# Fitting a minibinder to a mannose-6-phosphate isomerase domain

How does a binder grip a surface where glycines, which offer little but backbone, lie among exposed charges that water already satisfies? That is the problem at this patch of strands and loops on a bacterial mannose-6-phosphate isomerase type II C-terminal domain-containing protein. Every structure and binding effect here is computed, not measured.

Target sequence: MANRVERPWGWFENLGSGDGYQVKRLCIHAGQRISLQRHRHRLEHWVVVAGDGELECDGERIAAAPGTTLLVPCGAIHRASAGPSDLLIVEVQRGDLLSEDDIERLADDYQRAPQP

Starting 74-residue minibinder: DAERELRDYLDTEPDLDYMVFFKKAFALAKSLGVDQEEFAEVYRRNAAAKNPRQRRRNYRRIFRLILRLGRRAQ

Structure prediction before any mutation:
């Protein structure tokens, strides 16, 4: 049962979960990006399934296109940015704590990160 | 004006950022009346880059293509 959660940059939905993992689908609307962030208790496997943009992980920037994959290790600072098309990412989160409370935002276009 | 702002960004910024460039390029295309789908195709075809030198070269190419499309939209 998909349950879409709206965010300023687009939405995500939970596609399923099991012991130690959770699968989500993210839609980042054209011209938007998620916060620059890290998580202490999980890693994430990203697969771009549609759209275009750029992925960043620990300073490394790669083009996002259908079929692009990225492993985001625990603690890695990362971000996804959509270009002129909505960017769709399916992610598998793996770890001991799979909670939105584990998100530490370092920079955010929507003022959800602590101000320096 | 949008053209000057994008030119200055490309000429002076040492570390070009994907989203900063996208927003400036989109603003320029819009100001010149460039069709949104044509802009999207130009951007999609040219924005990917493997390193900073290629990024600057590719973003300059996008800039030139937007200007060309803008002249045709008059």
């Amino acid at each position: 049962m998909a349950n879409r959660v709206e965010r300023p940059w687009g939405w995500f939905e939970n596609l399923g979960s099991g012991d130690g993992y959770q699968v989500k689908r993210l839609c980042i609307h054209a011209g938007q990006r998620i916060s620059l962030q890290r998580h202490r208790h999980r890693l994430e496997h990203w697969v771009v399934v549609a759209g275009d943009g750029e992925l960043e992980c620990d300073g490394e920037r790669i083009a996002a296109a259908p079929g692009t994959t990225l492993l985001v290790p625990c603690g890695a600072i990362h971000r996804a940015s959509a270009g002129p098309s909505d960017l769709l990412i399916v992610e598998v989160q793996r770890g001991d704590l799979l909670s939105e409370d584990d998100i530490e935002r370092l920079a955010d276009d929507y003022q959800r990160a602590p101000q320096p | 004006d949008a053209e000057r702002e994008l030119r200055d960004y490309l000429d002076t910024e040492p570390d070009l950022d994907y989203m900063v460039f996208f927003k400036k390029a989109f603003a320029l295309a819009k100001s010149l009346g460039v069709d949104q789908e044509e802009f999207a195709e130009v951007y999609r075809r040219n924005a990917a880059a493997k390193n900073p030198r290629q990024r600057r070269r590719n973003y300059r190419r996008i800039f030139r293509l937007i200007l060309r499309l803008g002249r045709r939209a008059q």

Each mutant is made from the template, the best design so far. Swapped residues always belong to the binder, and target residues are marked as such.

## 1. Arg55→Met

What does Arg55→Met do in helix 4?

Prediction: The mutant ranks worse and is set aside. Arginine forms a salt bridge with target Glu54, although it lies near the like-charged target Arg61. Methionine only grazes both, and the binder's Asp15 loses its bridge to that arginine. These losses probably outweigh any relief from repulsion.

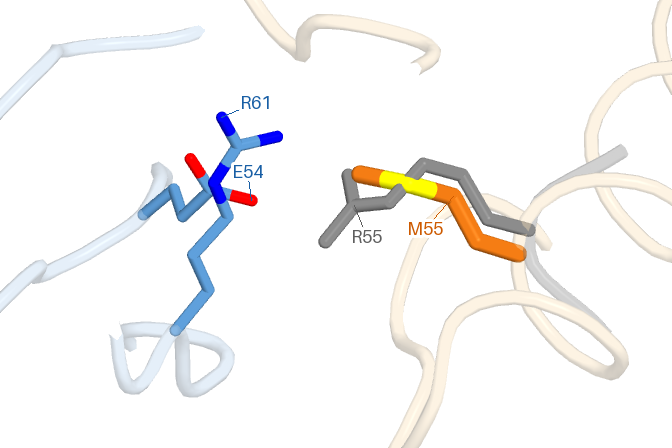
Arg55→Met beside target Glu54 and Arg61, with the old side chain gray, the new one orange and target residues blue. Only one of the repeated predictions is pictured each time, with dashes for its possible hydrogen bonds; only those that persist from model to model count as bonds in the text.

## 2. Asp15→Glu, Tyr18→Arg, Arg44→Ala

How do Asp15→Glu in a loop, Tyr18→Arg in helix 2 and Arg44→Ala in helix 3 fare together?

Prediction: The mutant is far less likely to bind, by the model. In the template, which stays, Asp15 pairs with target Arg61, and Tyr18 lies against target Gly53, Glu54 and Gly83. Arg44 forms a salt bridge with target Asp52 and a hydrogen bond to target Ser85. The mutant cannot be placed reliably, and no single swap can be blamed.

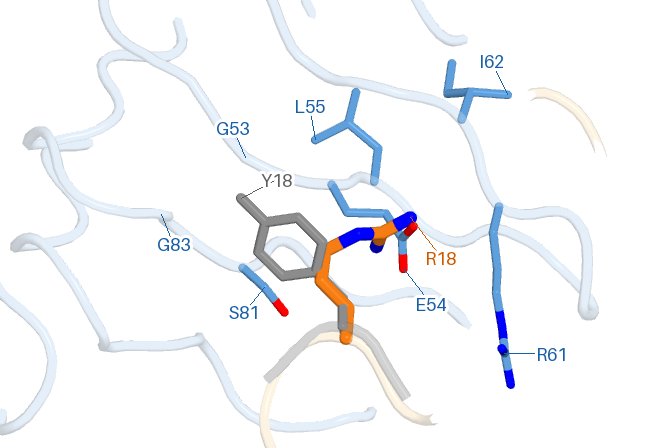
Tyr18→Arg, overlaid on the template's pose, near target Gly53, Glu54, Arg61 and Gly83.

## 3. Ala2→Leu, Met19→Asp, Ala48→Arg

What follows from Ala2→Leu in helix 1, Met19→Asp in helix 2 and Ala48→Arg in a loop?

Prediction: This is a far poorer predicted binder, with no dependable position, and it is dropped. Ala2 has no lasting contact and Ala48 just brushes target Ala63, whereas Met19 rests against target Gly31 and Arg33. Trading that greasy chain for a short carboxylate is a plausible, unproven cause.

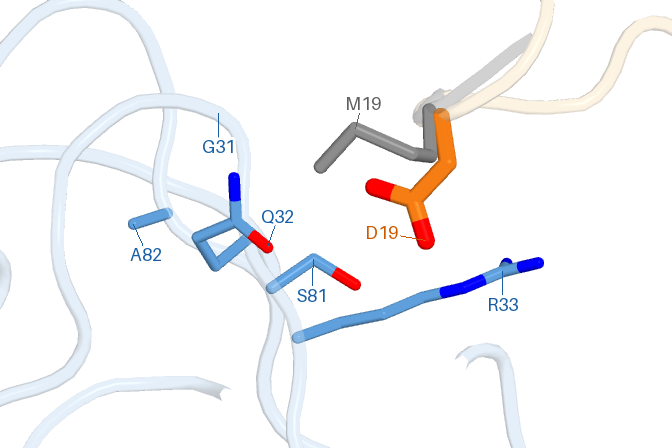
Met19→Asp, overlaid on the template's pose, near target Gly31, Gln32 and Arg33.

## 4. Asp1→Gln, Tyr18→Glu, Ser31→Ala

What if Asp1→Gln at the N-terminus joins Tyr18→Glu and Ser31→Ala in helix 2?

Prediction: The mutant ranks far worse and its placement is uncertain, so the template stands. Of these residues, only Tyr18 consistently touches the target. Glutamate removes its ring and would bring negative charge toward target Glu54, making it the leading suspect.

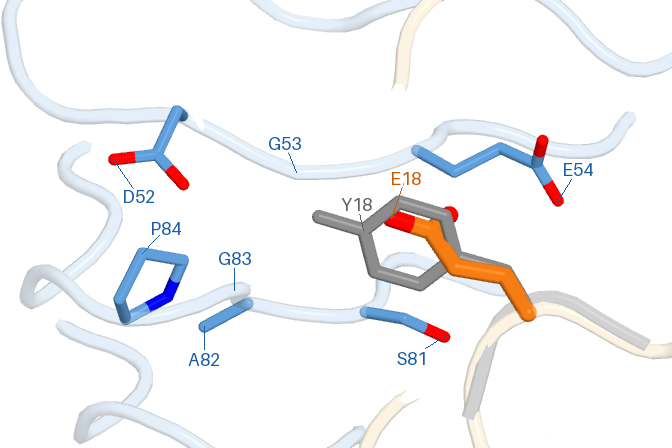
Tyr18→Glu, overlaid on the template's pose, near target Asp52, Gly53, Glu54 and Gly83.

## 5. Asp17→Gly, Met19→Glu, Tyr43→Phe

How does the binder take Asp17→Gly in a loop, Met19→Glu in helix 2 and Tyr43→Phe in helix 3?

Prediction: The swaps are predicted to impair binding greatly, and none is kept. They alter Asp17's salt bridge to target Arg33, Met19's packing beside it and Tyr43's contact with target Pro84. No trustworthy complex emerges. An acid at position 19 is again suspect, but its effect is not isolated.

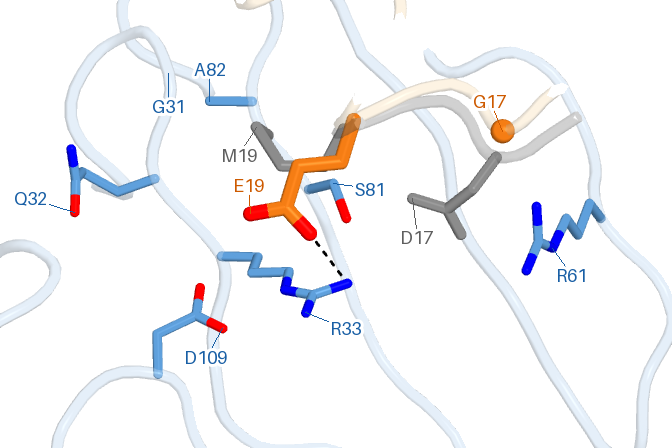
Met19→Glu and Asp17→Gly near target Gly31, Gln32, Arg33 and Arg61.

## 6. Leu16→Pro

What does Leu16→Pro do in the loop before helix 2?

Prediction: The mutant ranks better and becomes the template. Proline keeps leucine's backbone hydrogen bond to target Arg61, and the binder's Arg55 now leans against that arginine too. Proline's ring restricts the backbone, so it may hold the loop in a shape suited to this bond.

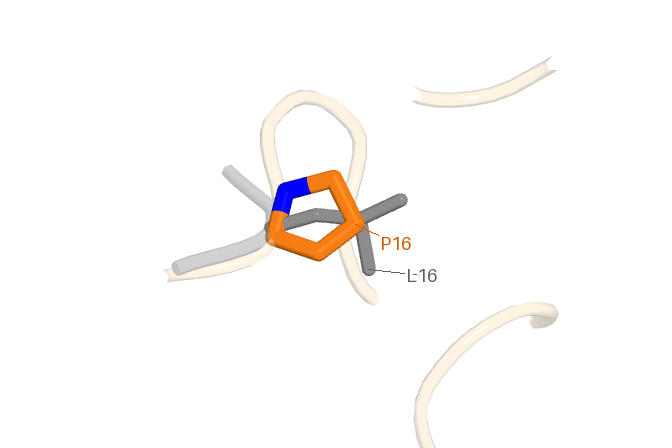
Leu16→Pro, with no target residue near enough to be drawn.

## 7. Phe22→Ala

What is the effect of Phe22→Ala in helix 2?

Prediction: By the model, the mutant is far less likely to bind, so Phe22 stays. Its ring covers target Gly31, Gly83 and Pro84, and with alanine the binder finds no convincing position. Glycines leave backbone open to a flat ring, a surface that a methyl group probably cannot span.

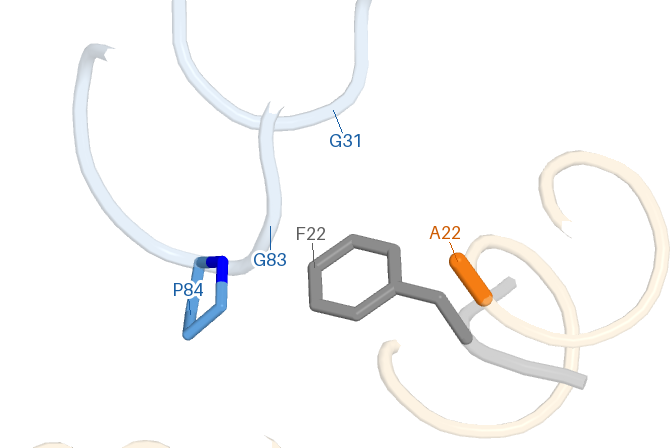
Phe22→Ala beside target Gly31, Gly83 and Pro84.

## 8. Tyr43→Thr

How does Tyr43→Thr fare in helix 3?

Prediction: It ranks far worse and is discarded. Tyrosine sits against target Pro84, a commonly favorable pairing of aromatic and proline rings. Threonine is short, β-branched and less comfortable in a helix. It may fail to reach the proline, though the modelled complex is too uncertain to tell.

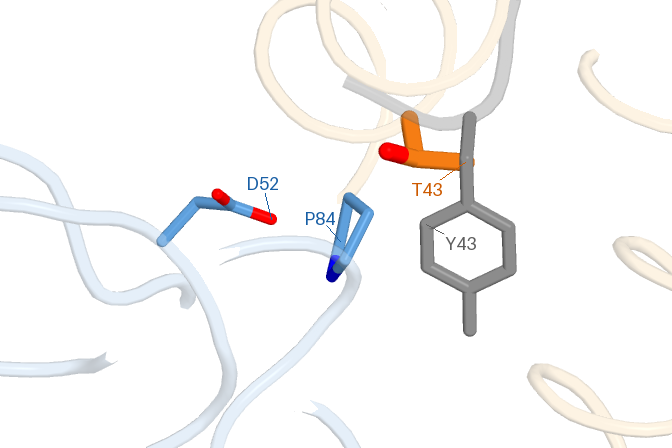
Tyr43→Thr beside target Asp52 and Pro84.

## 9. Asp17→Asn

What happens with Asp17→Asn in the loop before helix 2?

Prediction: The mutant ranks about the same, and the template keeps Asp17. The salt bridge to target Arg33 gives way to glancing contact with target Arg33 and Arg61. That bridge seems to add little, perhaps because water competes for both charges.

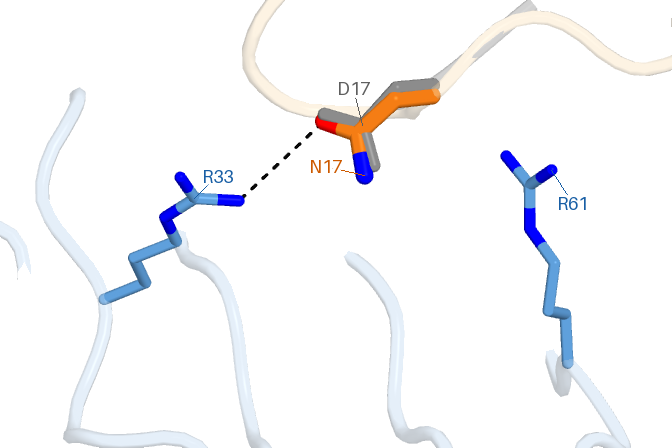
Asp17→Asn beside target Arg33 and Arg61.

## 10. Ala48→Trp

What does Ala48→Trp do in the loop after helix 3?

Prediction: It gives a far poorer predicted binder and is not kept. Tryptophan presses against target Ala63, which alanine hardly reaches, so the contacts do not explain the result. The bulky indole may be hard for this loop to accommodate.

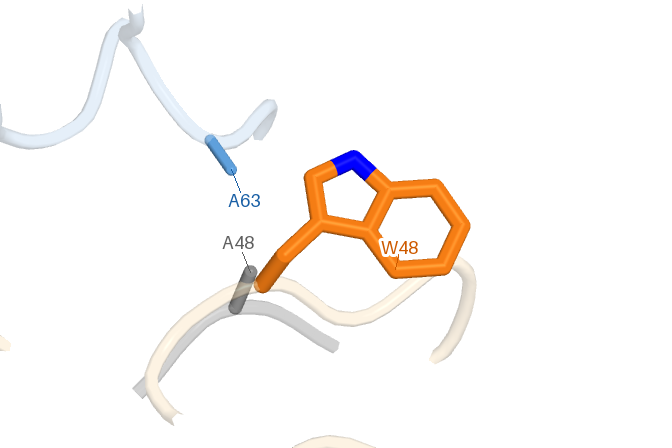
Ala48→Trp beside target Ala63.

## 11. Asp15→Thr

How does the binder respond to the loop swap Asp15→Thr?

Prediction: The swap is predicted to impair binding severely, so Asp15 remains. Threonine loses the salt bridge to target Arg61, and the binder's Pro16 loses its backbone hydrogen bond to the same residue. The binder's Asp17 pairs with that arginine instead, apparently without compensating. Asp15 may help align the whole loop.

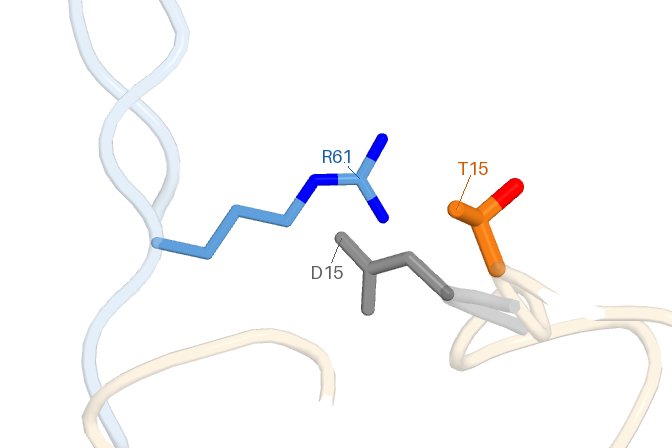
Asp15→Thr beside target Arg61.

## 12. Met19→Gln, Tyr43→Gln, Arg55→Lys

What comes of Met19→Gln, Tyr43→Gln and Arg55→Lys, in helices 2, 3 and 4?

Prediction: The mutant ranks far worse and lacks a reliable placement, leaving the template unchanged. There, Met19 meets target Gly31, Gln32 and Arg33, Tyr43 meets target Pro84, and Arg55 lies along target Arg61. Polar amides probably replace methionine and a ring poorly, although lysine may share the blame.

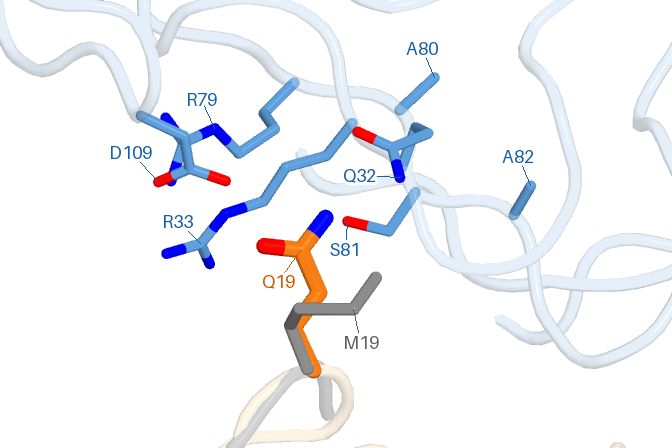
Met19→Gln, overlaid on the template's pose, near target Gln32, Arg33 and Ser81.

## 13. Tyr18→Gly, Phe22→Thr, Tyr43→Phe

What if Tyr18→Gly and Phe22→Thr in helix 2 accompany Tyr43→Phe in helix 3?

Prediction: The model finds binding far less likely, and the swaps are dropped. Helix 2 loses the rings that flank target Gly83, and no clear binding mode survives. Lost packing and a less stable helix could both contribute. The effect of Phe43 cannot be separated out.

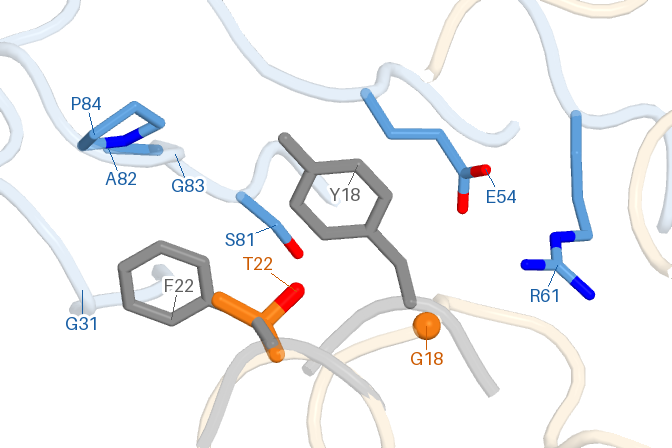
Tyr18→Gly and Phe22→Thr, overlaid on the template's pose, near target Gly31, Glu54, Gly83 and Pro84.

## 14. Lys23→Gly

What does Lys23→Gly do in helix 2?

Prediction: The mutant ranks far worse, and the template holds. Lysine only skims target Gly31. Glycine loses that touch, while the binder's Met19 gains contact with target Ser81. Such small shifts do not account for the drop, but glycine may loosen the helix carrying Tyr18, Met19 and Phe22.

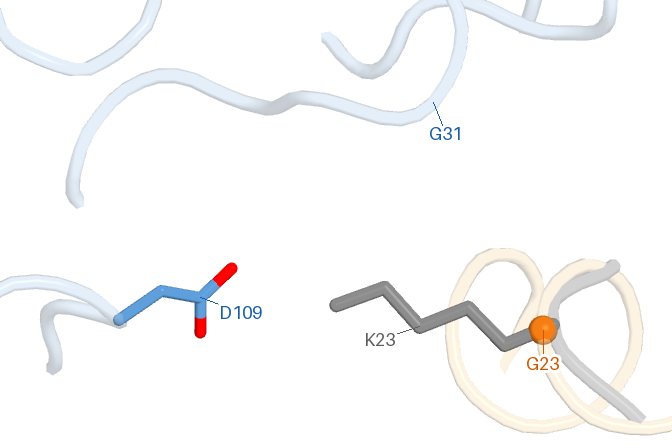
Lys23→Gly near target Gly31 and Asp109.

## 15. Lys23→Gln, Tyr43→Phe, Ala48→Pro

How do Lys23→Gln in helix 2, Tyr43→Phe in helix 3 and Ala48→Pro in the following loop fare together?

Prediction: The mutant is a better predicted binder, and all three swaps enter the template. Gln23, like lysine, skims target Gly31, and Phe43 keeps the contact with target Pro84 without a hydroxyl. Pro48 settles against target Ala63, which alanine only brushed. A compact, stiffening residue may suit this loop, but no swap can be credited alone.

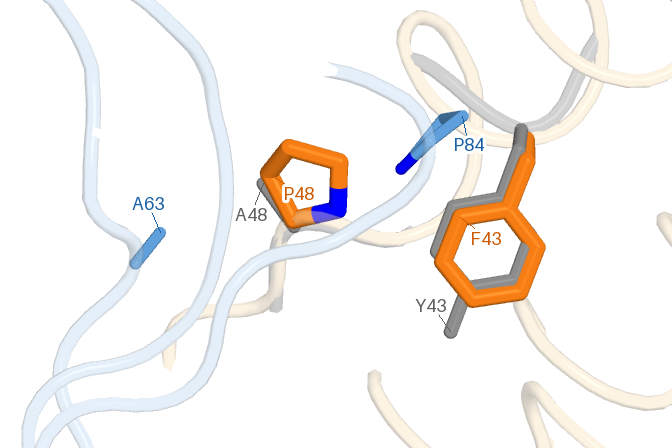
Tyr43→Phe and Ala48→Pro beside target Pro84 and Ala63.

## 16. Phe22→Leu

What is the effect of Phe22→Leu in helix 2?

Prediction: It is predicted to impair binding greatly, so phenylalanine is retained. Leucine still meets target Gly83 and Pro84 but loses target Gly31. Taken with the alanine mutant, this suggests that the position needs the ring's breadth as well as its hydrophobicity.

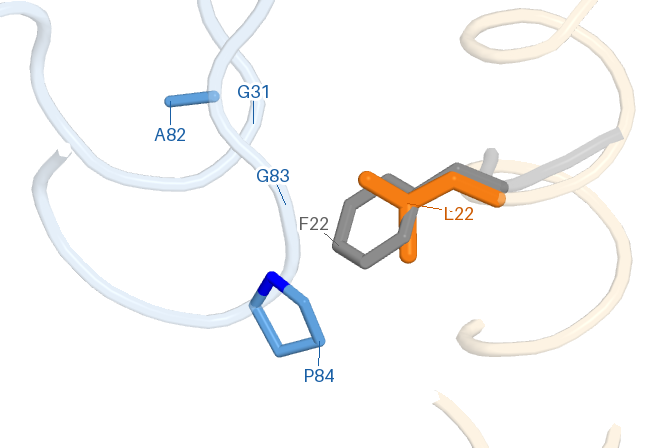
Phe22→Leu beside target Gly31, Ala82, Gly83 and Pro84.

## What this target wants from a binder

The best design carries Leu16→Pro, Lys23→Gln, Tyr43→Phe and Ala48→Pro, and ranks far better than the start, with a confidently predicted interface.

Final sequence: DAERELRDYLDTEPDPDYMVFFQKAFALAKSLGVDQEEFAEVFRRNAPAKNPRQRRRNYRRIFRLILRLGRRAQ

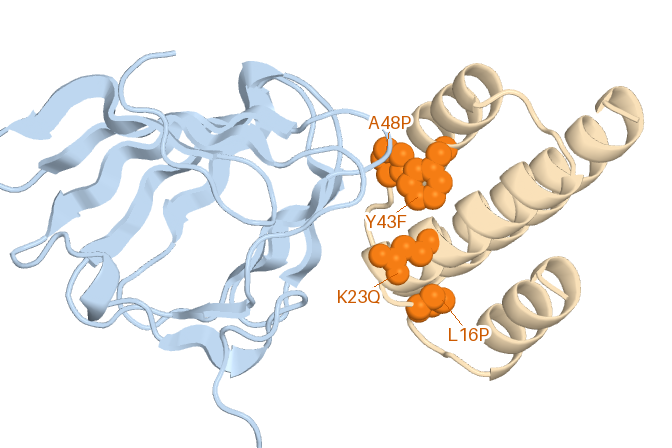
The final complex, with the target pale blue, the binder pale orange and side chains that differ from the start as orange spheres.

The predictions favor aromatic rings over the target's glycines and proline: Phe22 across target Gly31, Gly83 and Pro84, and phenylalanine or tyrosine at binder position 43 against that same proline. The binder's Tyr18 and Met19 extend this packing, although they are changed only alongside other swaps.

Around target Arg61, they favor a salt bridge from binder Asp15, a backbone hydrogen bond from Pro16 and arginine over methionine at position 55. The charge of binder Asp17 appears dispensable. Proline at binder position 48 and glutamine at 23 are supported only in combination with Phe43.

The predictions argue against trading the binder's interface rings for small, aliphatic or polar side chains, and probably against an acid or amide at position 19. They also disfavor threonine at 15, glycine at 23 within helix 2, and tryptophan at 48 despite its added contact.